The target is a DUF3850 domain-containing protein from Bacteria candidate phyla, possibly a single domain of it.

Target sequence: MEIKKKCWPEFFEKFCSGERTLELRLADFDLKTGDTLVFEEYDPATKQYTGRSASFRCNKVEPSAQDPLRFYSAEDVRKHGFWLIELEKE

Starting antibody Fv, numbered sequentially along each chain: VH: QVQLQQSGPELVRPGVSVKISCKGSGYDFTYHYMHWVKQSHAKSLEWIGVFAPREDKTNYNQKFKGRATMTVDKSSSTAYMELARLTSEDSAIYYCARDDPYDKFQLTFAYWGQGTSVTVSS VL: DIVLTQSPASLAVSLGQRATISCRASESLRLLSLNFLNWFQQKPGQPPKLLISAASNLASGVPARFIGSGSGTDFSLNIHPVEEDDTAMYFCQQTLGSTVTFGGGTKLEIK

Predicted complex (target, then binder):
Amino acid sequence: MEIKKKCWPEFFEKFCSGERTLELRLADFDLKTGDTLVFEEYDPATKQYTGRSASFRCNKVEPSAQDPLRFYSAEDVRKHGFWLIELEKE
Amino acid sequence: QVQLQQSGPELVRPGVSVKISCKGSGYDFTYHYMHWVKQSHAKSLEWIGVFAPREDKTNYNQKFKGRATMTVDKSSSTAYMELARLTSEDSAIYYCARDDPYDKFQLTFAYWGQGTSVTVSS
Amino acid sequence: DIVLTQSPASLAVSLGQRATISCRASESLRLLSLNFLNWFQQKPGQPPKLLISAASNLASGVPARFIGSGSGTDFSLNIHPVEEDDTAMYFCQQTLGSTVTFGGGTKLEIK
Repeated sequence: MEIKKKCWPEFFEKFCSGERTLELRLADFDLKTGDTLVFEEYDPATKQYTGRSASFRCNKVEPSAQDPLRFYSAEDVRKHGFWLIELEKE
Repeated sequence: QVQLQQSGPELVRPGVSVKISCKGSGYDFTYHYMHWVKQSHAKSLEWIGVFAPREDKTNYNQKFKGRATMTVDKSSSTAYMELARLTSEDSAIYYCARDDPYDKFQLTFAYWGQGTSVTVSS
Repeated sequence: DIVLTQSPASLAVSLGQRATISCRASESLRLLSLNFLNWFQQKPGQPPKLLISAASNLASGVPARFIGSGSGTDFSLNIHPVEEDDTAMYFCQQTLGSTVTFGGGTKLEIK
């Protein structure tokens, strides 16, 4: 299954190069090991997609209750939790 | 090329507030979290909190919540931290430190301001 | 809050030898293959300088003689060979918890 997500330019480069392989997302969507994440590069300063995208296989998906920096509402954390994802570029 | 320039030293009396600035340059200010860290004379480092400029969100260490206020001015790429009701225990060096954007948890604190010395004397 | 305990509080090491600094966390800092533990060096009058991220990743511009290792709750920073310029305070830091915390620091002197 392919799931499209925004990815900021700096992290997009790191995922494409393999420098970064771990990702954390609020688990408000279904995801499982073997799924494909399609990162669509999105510049938050211009609020536009750049036109670049790349596909990554989710080699491992684990639920996590960790909320780094507590930027999510307490309701979202209790309701969803997080996906901790290990990615490999396809 | 990334630089964080903090405001100068402060000498203040107990019970007042101090407001420290941190101007970021050499990067897009809205892409990166800004942290504040206190270092007391015993060399202990304490995280005060984080401001996410793009989301206009904050998270405070509970120890400082209600006394510390973090704000930003995006047009000048400047972060501020105000600490209220100062006591001698607040005498310390205060740092700003930059980190990576919202929704990423590999925090490195790779860039630090030069520090702002605050002395609270009676 | 996650407590980080550094040891020793201070050490003196001969030039060219090995310095070992440990950091123990009150709870695991590991999620999957990633450990949320950084190491910093701080010289007098300067801000902290990042040495190691994610327990073992060498920061840009840092010499390879700085080696971070460990996982879960037990971490170490090894410096080998120790050089005169390594006299400083060293801190571990965790970024997994909702409150970022630091170890109490270790003073390294070259004798």

All structures and binding outcomes here are computed predictions, with no measured affinity behind them.

The first step combines H:p.Tyr31Lys and H:p.Tyr102Lys (H: and L: mark the heavy and light chains; unprefixed residues are the target's). H:Tyr31 in CDR-H1 rests against Pro44, while H:Tyr102 in CDR-H3 has no consistent contact. The pair is predicted to stabilize the complex, and this design becomes the parent for the next mutation. H:Lys31 only grazes Glu10, and H:Lys102 brushes Glu19 and Arg20. Elsewhere, salt bridges form from H:Arg54 to Glu10 and from H:Asp103 to Arg20, and H:Phe105 reaches Leu69. Positive charge near the glutamates may help, but neither lysine can be credited alone.

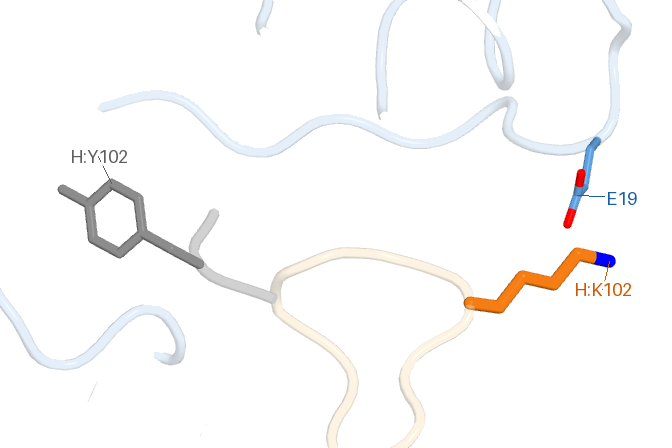
H:p.Tyr102Lys near Glu19, with the old binder laid onto the new pose, the old side chain gray, the new one orange and target residues blue. Only one of the repeated predictions is pictured each time, with dashes for its possible hydrogen bonds; only those that persist from model to model count as bonds in the text.

Next comes H:p.Pro101Gly, at a CDR-H3 proline with no steady hold on the target in this parent. The mutation is predicted to stabilize the complex and is kept. The glycine backbone hydrogen-bonds to Lys14, H:Arg54 gains contact with Pro44, and L:Phe36 meets Pro68, although H:Asp103 loses its salt bridge. Removing the proline ring probably frees the loop to settle differently.

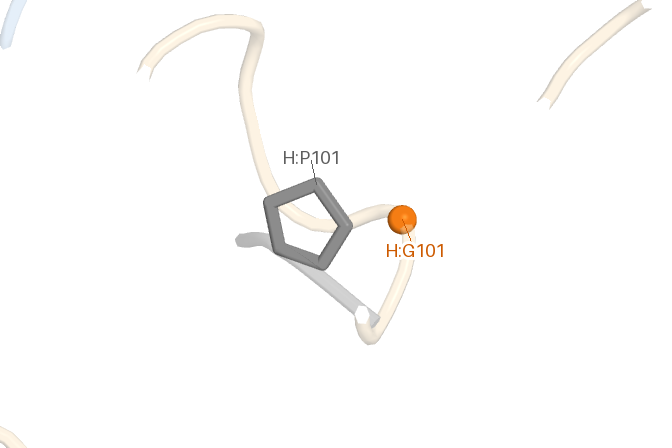
H:p.Pro101Gly, with the old binder laid onto the new pose and no target residue close enough to draw.

H:p.Leu107Ile changes another CDR-H3 residue that lacks a regular target contact. It is predicted to destabilize the complex, so the parent stays. Isoleucine just skims Pro68 and Arg70, and H:Asp103 comes away from Arg20. Branching closer to the backbone may disturb the loop's shape.

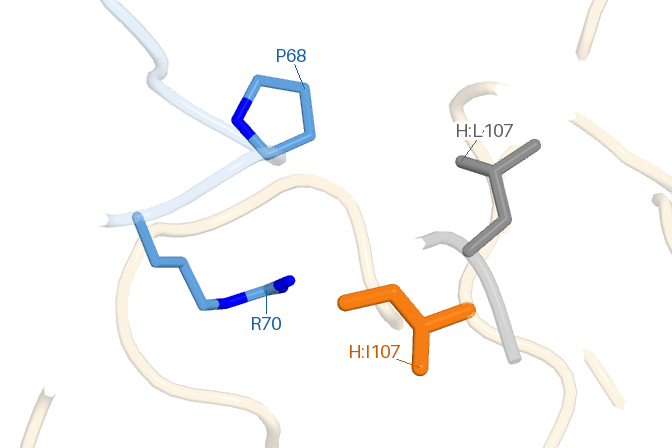
H:p.Leu107Ile beside Pro68 and Arg70.

L:p.Leu31His and L:p.Leu96Tyr arrive together. L:Leu31 in CDR-L1 lies against Ser64 and Leu84, and L:Leu96 in CDR-L3 against Gln66 and Pro68. A large destabilization is predicted, and both are dropped. The variant cannot be placed reliably on the target, so its contacts are unknown. Rigid, more polar rings may fit poorly where the leucines sit, though either mutation could be responsible.

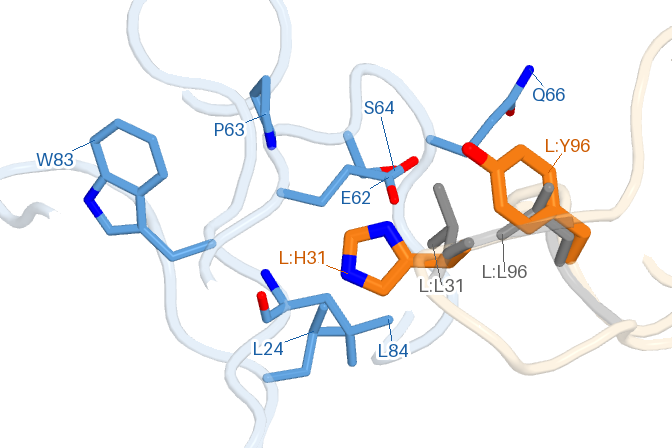
L:p.Leu31His and L:p.Leu96Tyr laid onto the parent's pose, near Ser64, Gln66 and Leu84.

The following step pairs H:p.Tyr33Met with L:p.Leu32Asn. H:Tyr33 in CDR-H1 packs against Phe71. L:Leu32 in CDR-L1 covers Lys60, Glu62 and Leu84, and its backbone hydrogen-bonds to Glu62. These mutations are predicted to destabilize the complex severely and are discarded. No trustworthy binding mode emerges. Losing an aromatic partner for Phe71 and making a hydrophobic contact polar are both plausible costs.

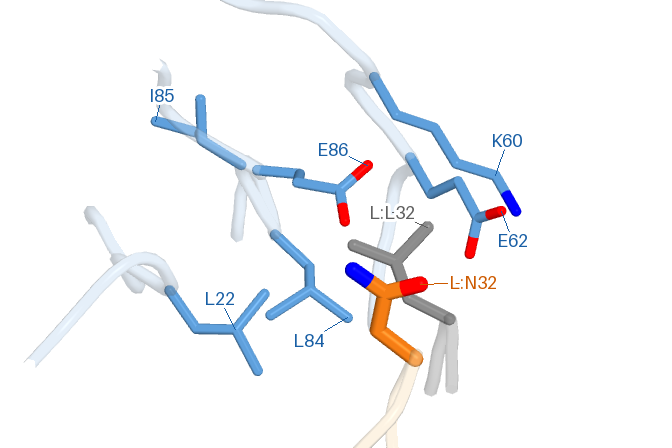
L:p.Leu32Asn among Lys60, Glu62 and Leu84.

H:p.Glu55Pro is tried with H:p.Phe105Asp. H:Glu55 in CDR-H2 leans on Trp8, while H:Phe105 in CDR-H3 sits among Leu22, Glu23, Leu24, Leu69 and Leu84. The complex is predicted to be much less stable, and the parent is retained. The pose is too uncertain to read. Aspartate would put a negative charge among leucines and beside Glu23, which is likely costly, but proline could also distort CDR-H2.

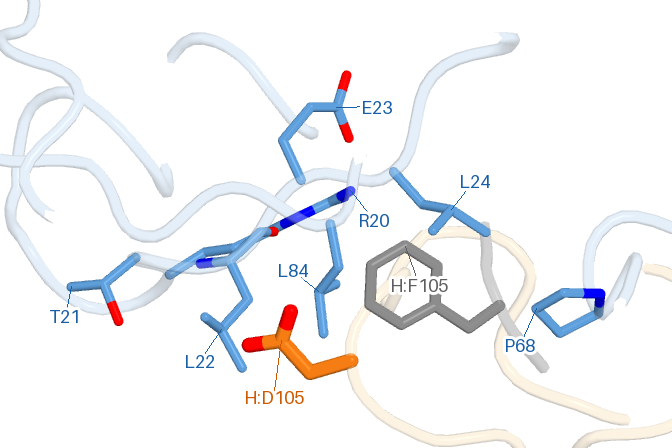
H:p.Phe105Asp laid onto the parent's pose, near Leu22, Glu23, Leu24 and Leu84.

Then come L:p.Leu31Trp and L:p.Thr95Val. L:Leu31 contacts Ser64 and Leu84, and L:Thr95 in CDR-L3 makes a backbone hydrogen bond to Arg70. Together they are predicted to destabilize the complex strongly, so neither is kept. Tryptophan retains the leucine's partners, adds Leu24 and Pro68, and hydrogen-bonds to Ser64, while valine preserves the Arg70 bond. However, L:Leu32 loses its bond to Glu62 and L:Phe36 leaves Pro68. The bulky ring may gain its contacts by displacing its neighbors, although an effect of valine cannot be excluded.

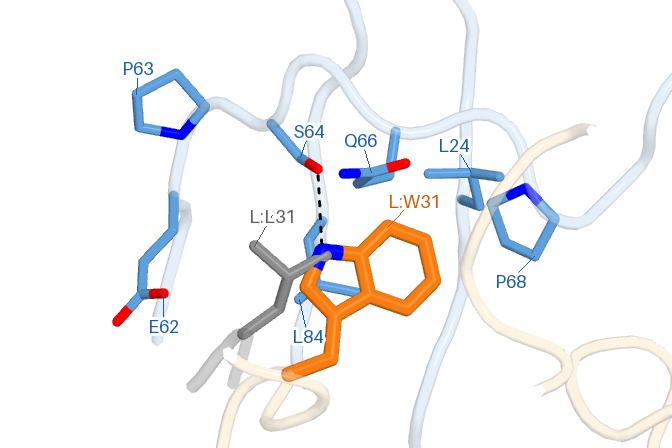
L:p.Leu31Trp with Leu24, Ser64, Pro68 and Leu84.

H:p.Thr58Met and L:p.Val100Ile alter residues in CDR-H2 and CDR-L3 that lightly brush Phe71 and Arg70, respectively. Predicted stability is essentially unchanged, and the parent stands. Methionine still only grazes Phe71, while isoleucine now packs against Arg70. A little extra hydrophobic bulk at these margins seems to offer no net benefit.

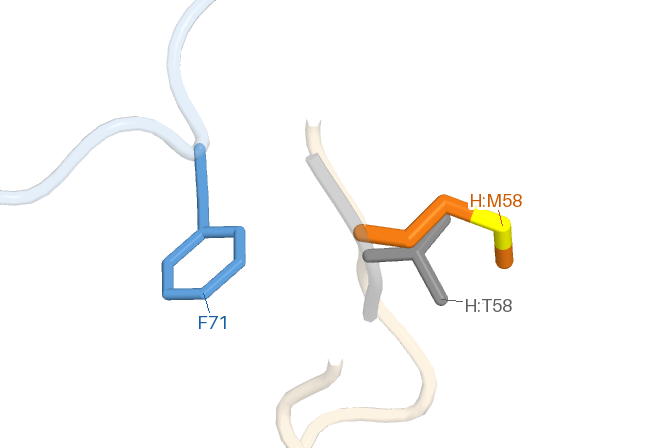
H:p.Thr58Met near Phe71.

L:p.Ser98Tyr changes a CDR-L3 serine whose backbone hydrogen-bonds to Arg70. The prediction is a sharp destabilization, and the mutation is rejected. The backbone bond survives, and H:Lys57 gains a hydrogen bond to the Phe71 backbone. But H:Val50 loses Phe71, H:Asp103 loses Arg20, and L:Glu27 no longer bonds to Gln66. These scattered losses suggest that accommodating the ring shifts the whole interface.

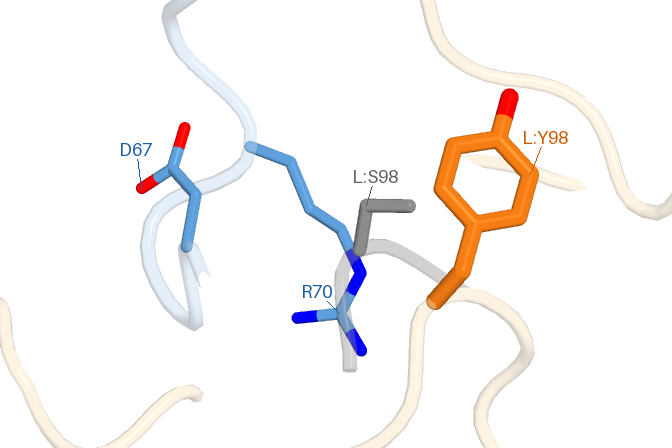
L:p.Ser98Tyr next to Asp67 and Arg70.

Another step joins H:p.Glu55Ala and H:p.Asp103Tyr. The glutamate rests on Trp8, and the CDR-H3 aspartate lies against Arg20. This combination is predicted to destabilize the complex greatly and is set aside. No dependable pose is found. Alanine may be too short for Trp8, and tyrosine removes a negative charge beside Arg20. Both mutations tried at H:Glu55 have had companions, so its own importance remains unclear.

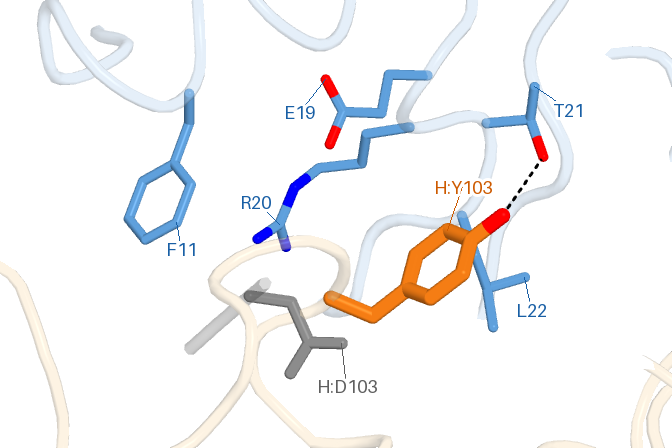
H:p.Asp103Tyr near Phe11, Glu19 and Arg20.

H:p.Lys104Asn replaces a CDR-H3 lysine that packs against Phe11 and forms a salt bridge with Glu23, but also sits near the positive Arg25. The swap is predicted to stabilize the complex, giving a new parent. Asparagine keeps the Phe11 contact and hydrogen-bonds to Arg20. That bond and relief from charge repulsion probably outweigh the lost salt bridge.

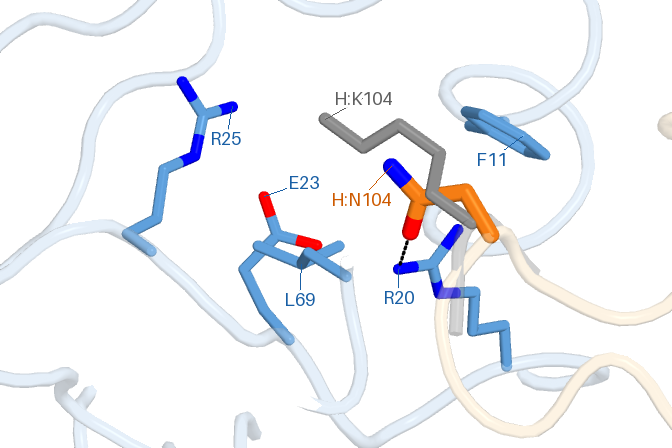
H:p.Lys104Asn with Phe11, Arg20, Glu23 and Arg25.

L:p.Leu96His revisits the CDR-L3 leucine, which in this parent touches Gln66. On its own, it is predicted to destabilize the complex substantially, and leucine stays. Histidine also touches Gln66, so the contacts do not explain the result. Together with the earlier tyrosine variant, it hints that polar rings suit this position poorly.

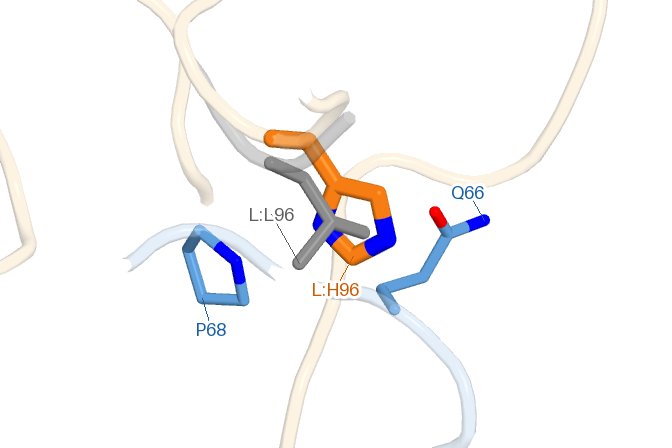
L:p.Leu96His beside Gln66 and Pro68.

H:p.Arg54Tyr is combined with H:p.Asn104His. H:Arg54 in CDR-H2 lies against Trp8 and Pro44 and forms a salt bridge with Glu10, while H:Asn104 touches Phe11 and bonds to Arg20. Modelled stability falls steeply, and neither mutation goes forward. Tyrosine keeps only Trp8, and histidine only Phe11. Each gives up a polar interaction, which likely contributes, but their shares cannot be separated.

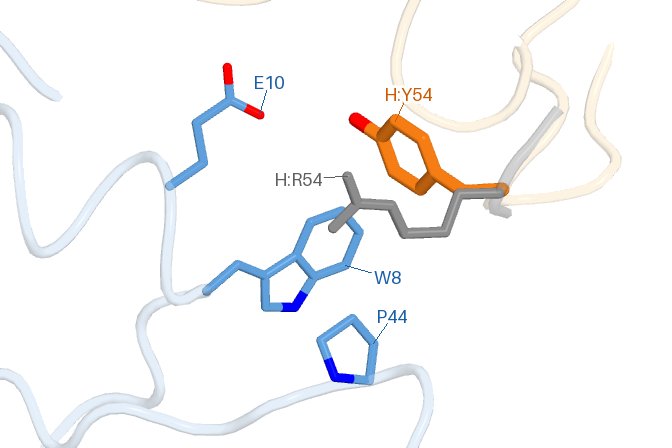
H:p.Arg54Tyr with Trp8, Glu10 and Pro44.

H:p.Tyr33Arg returns to the CDR-H1 tyrosine packed against Phe71. It is predicted to destabilize the complex heavily and is not adopted. Arginine makes only glancing contact with Leu69 and Phe71, while H:Arg54 loses Pro44 and H:Asn104 loses its Arg20 bond. Phe71 appears to prefer an aromatic partner here, a reading that also fits the methionine variant.

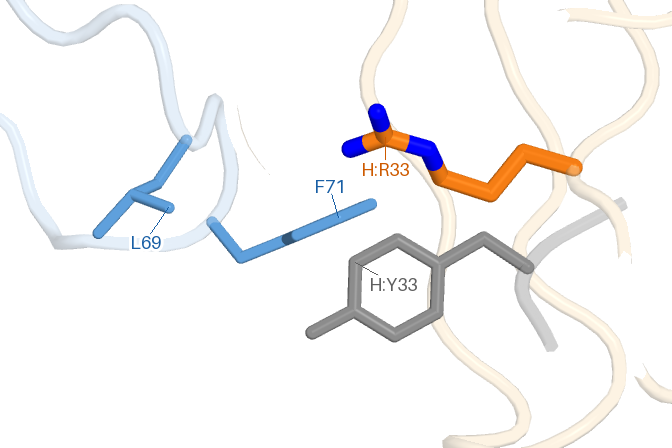
H:p.Tyr33Arg near Leu69 and Phe71.

H:p.Phe105Leu comes with L:p.Glu27Asn. H:Phe105 now contacts Leu22, Glu23, Leu24, Pro68, Leu69 and Leu84, and L:Glu27 in CDR-L1 hydrogen-bonds to Gln66. A major destabilization is predicted, leaving the parent in place. Leucine reaches only Leu24, and asparagine has no lasting contact. H:Asp103 also loses Arg20, L:Phe36 loses Pro68, and L:Ser98 loses its Arg70 bond. Like aspartate, leucine probably cannot fill the space the phenyl ring occupies, though the lost Gln66 bond may matter too.

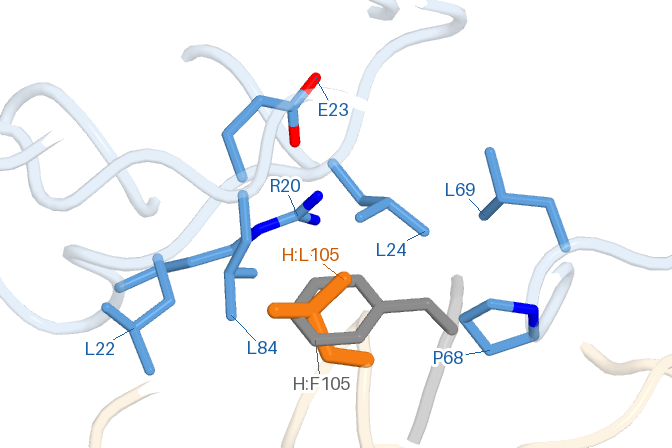
H:p.Phe105Leu amid Leu22, Leu24, Pro68, Leu69 and Leu84.

The best design overall carries H:p.Tyr31Lys, H:p.Pro101Gly, H:p.Tyr102Lys and H:p.Lys104Asn. It is predicted to form a far more stable complex than the starting antibody, with moderate confidence in the modelled interface.

Final sequence: VH: QVQLQQSGPELVRPGVSVKISCKGSGYDFTKHYMHWVKQSHAKSLEWIGVFAPREDKTNYNQKFKGRATMTVDKSSSTAYMELARLTSEDSAIYYCARDDGKDNFQLTFAYWGQGTSVTVSS VL: DIVLTQSPASLAVSLGQRATISCRASESLRLLSLNFLNWFQQKPGQPPKLLISAASNLASGVPARFIGSGSGTDFSLNIHPVEEDDTAMYFCQQTLGSTVTFGGGTKLEIK

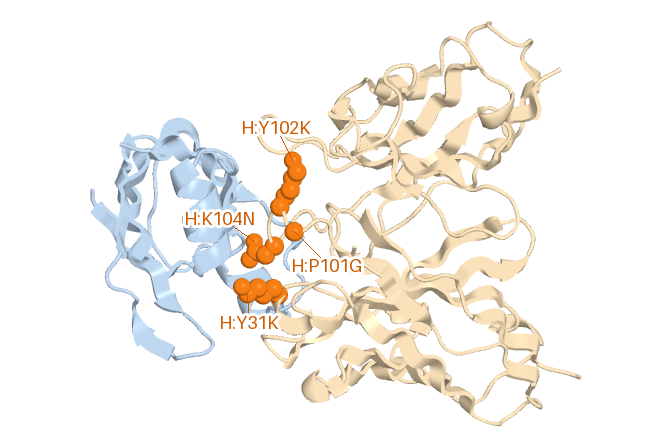
The whole final complex, with the target pale blue, the binder pale orange and side chains that differ from the start as orange spheres.

For this target, the predictions favor aromatic rings at H:Phe105, in the leucine-rich patch around Leu24 and Leu84, and at H:Tyr33, against Phe71. They favor leucines at L:31 and L:32 over Leu84, and at L:96 beside Gln66. Arg70 is held by backbone hydrogen bonds from L:Thr95, L:Gly97 and L:Ser98, and a small side chain seems best at L:98.

Among polar contacts, the models favor H:Arg54 opposite Glu10 and a small, neutral hydrogen-bonding residue at H:104, near Arg20 and Arg25. H:Gly101 and the lysine pair at H:31 and H:102 have no steady contacts in the final model, so their benefit may come through loop shape or overall charge. The predictions argue against bulky or polar rings at these light-chain positions, non-aromatic replacements for H:Tyr33 or H:Phe105, isoleucine at H:107, and positive charge close to Arg25.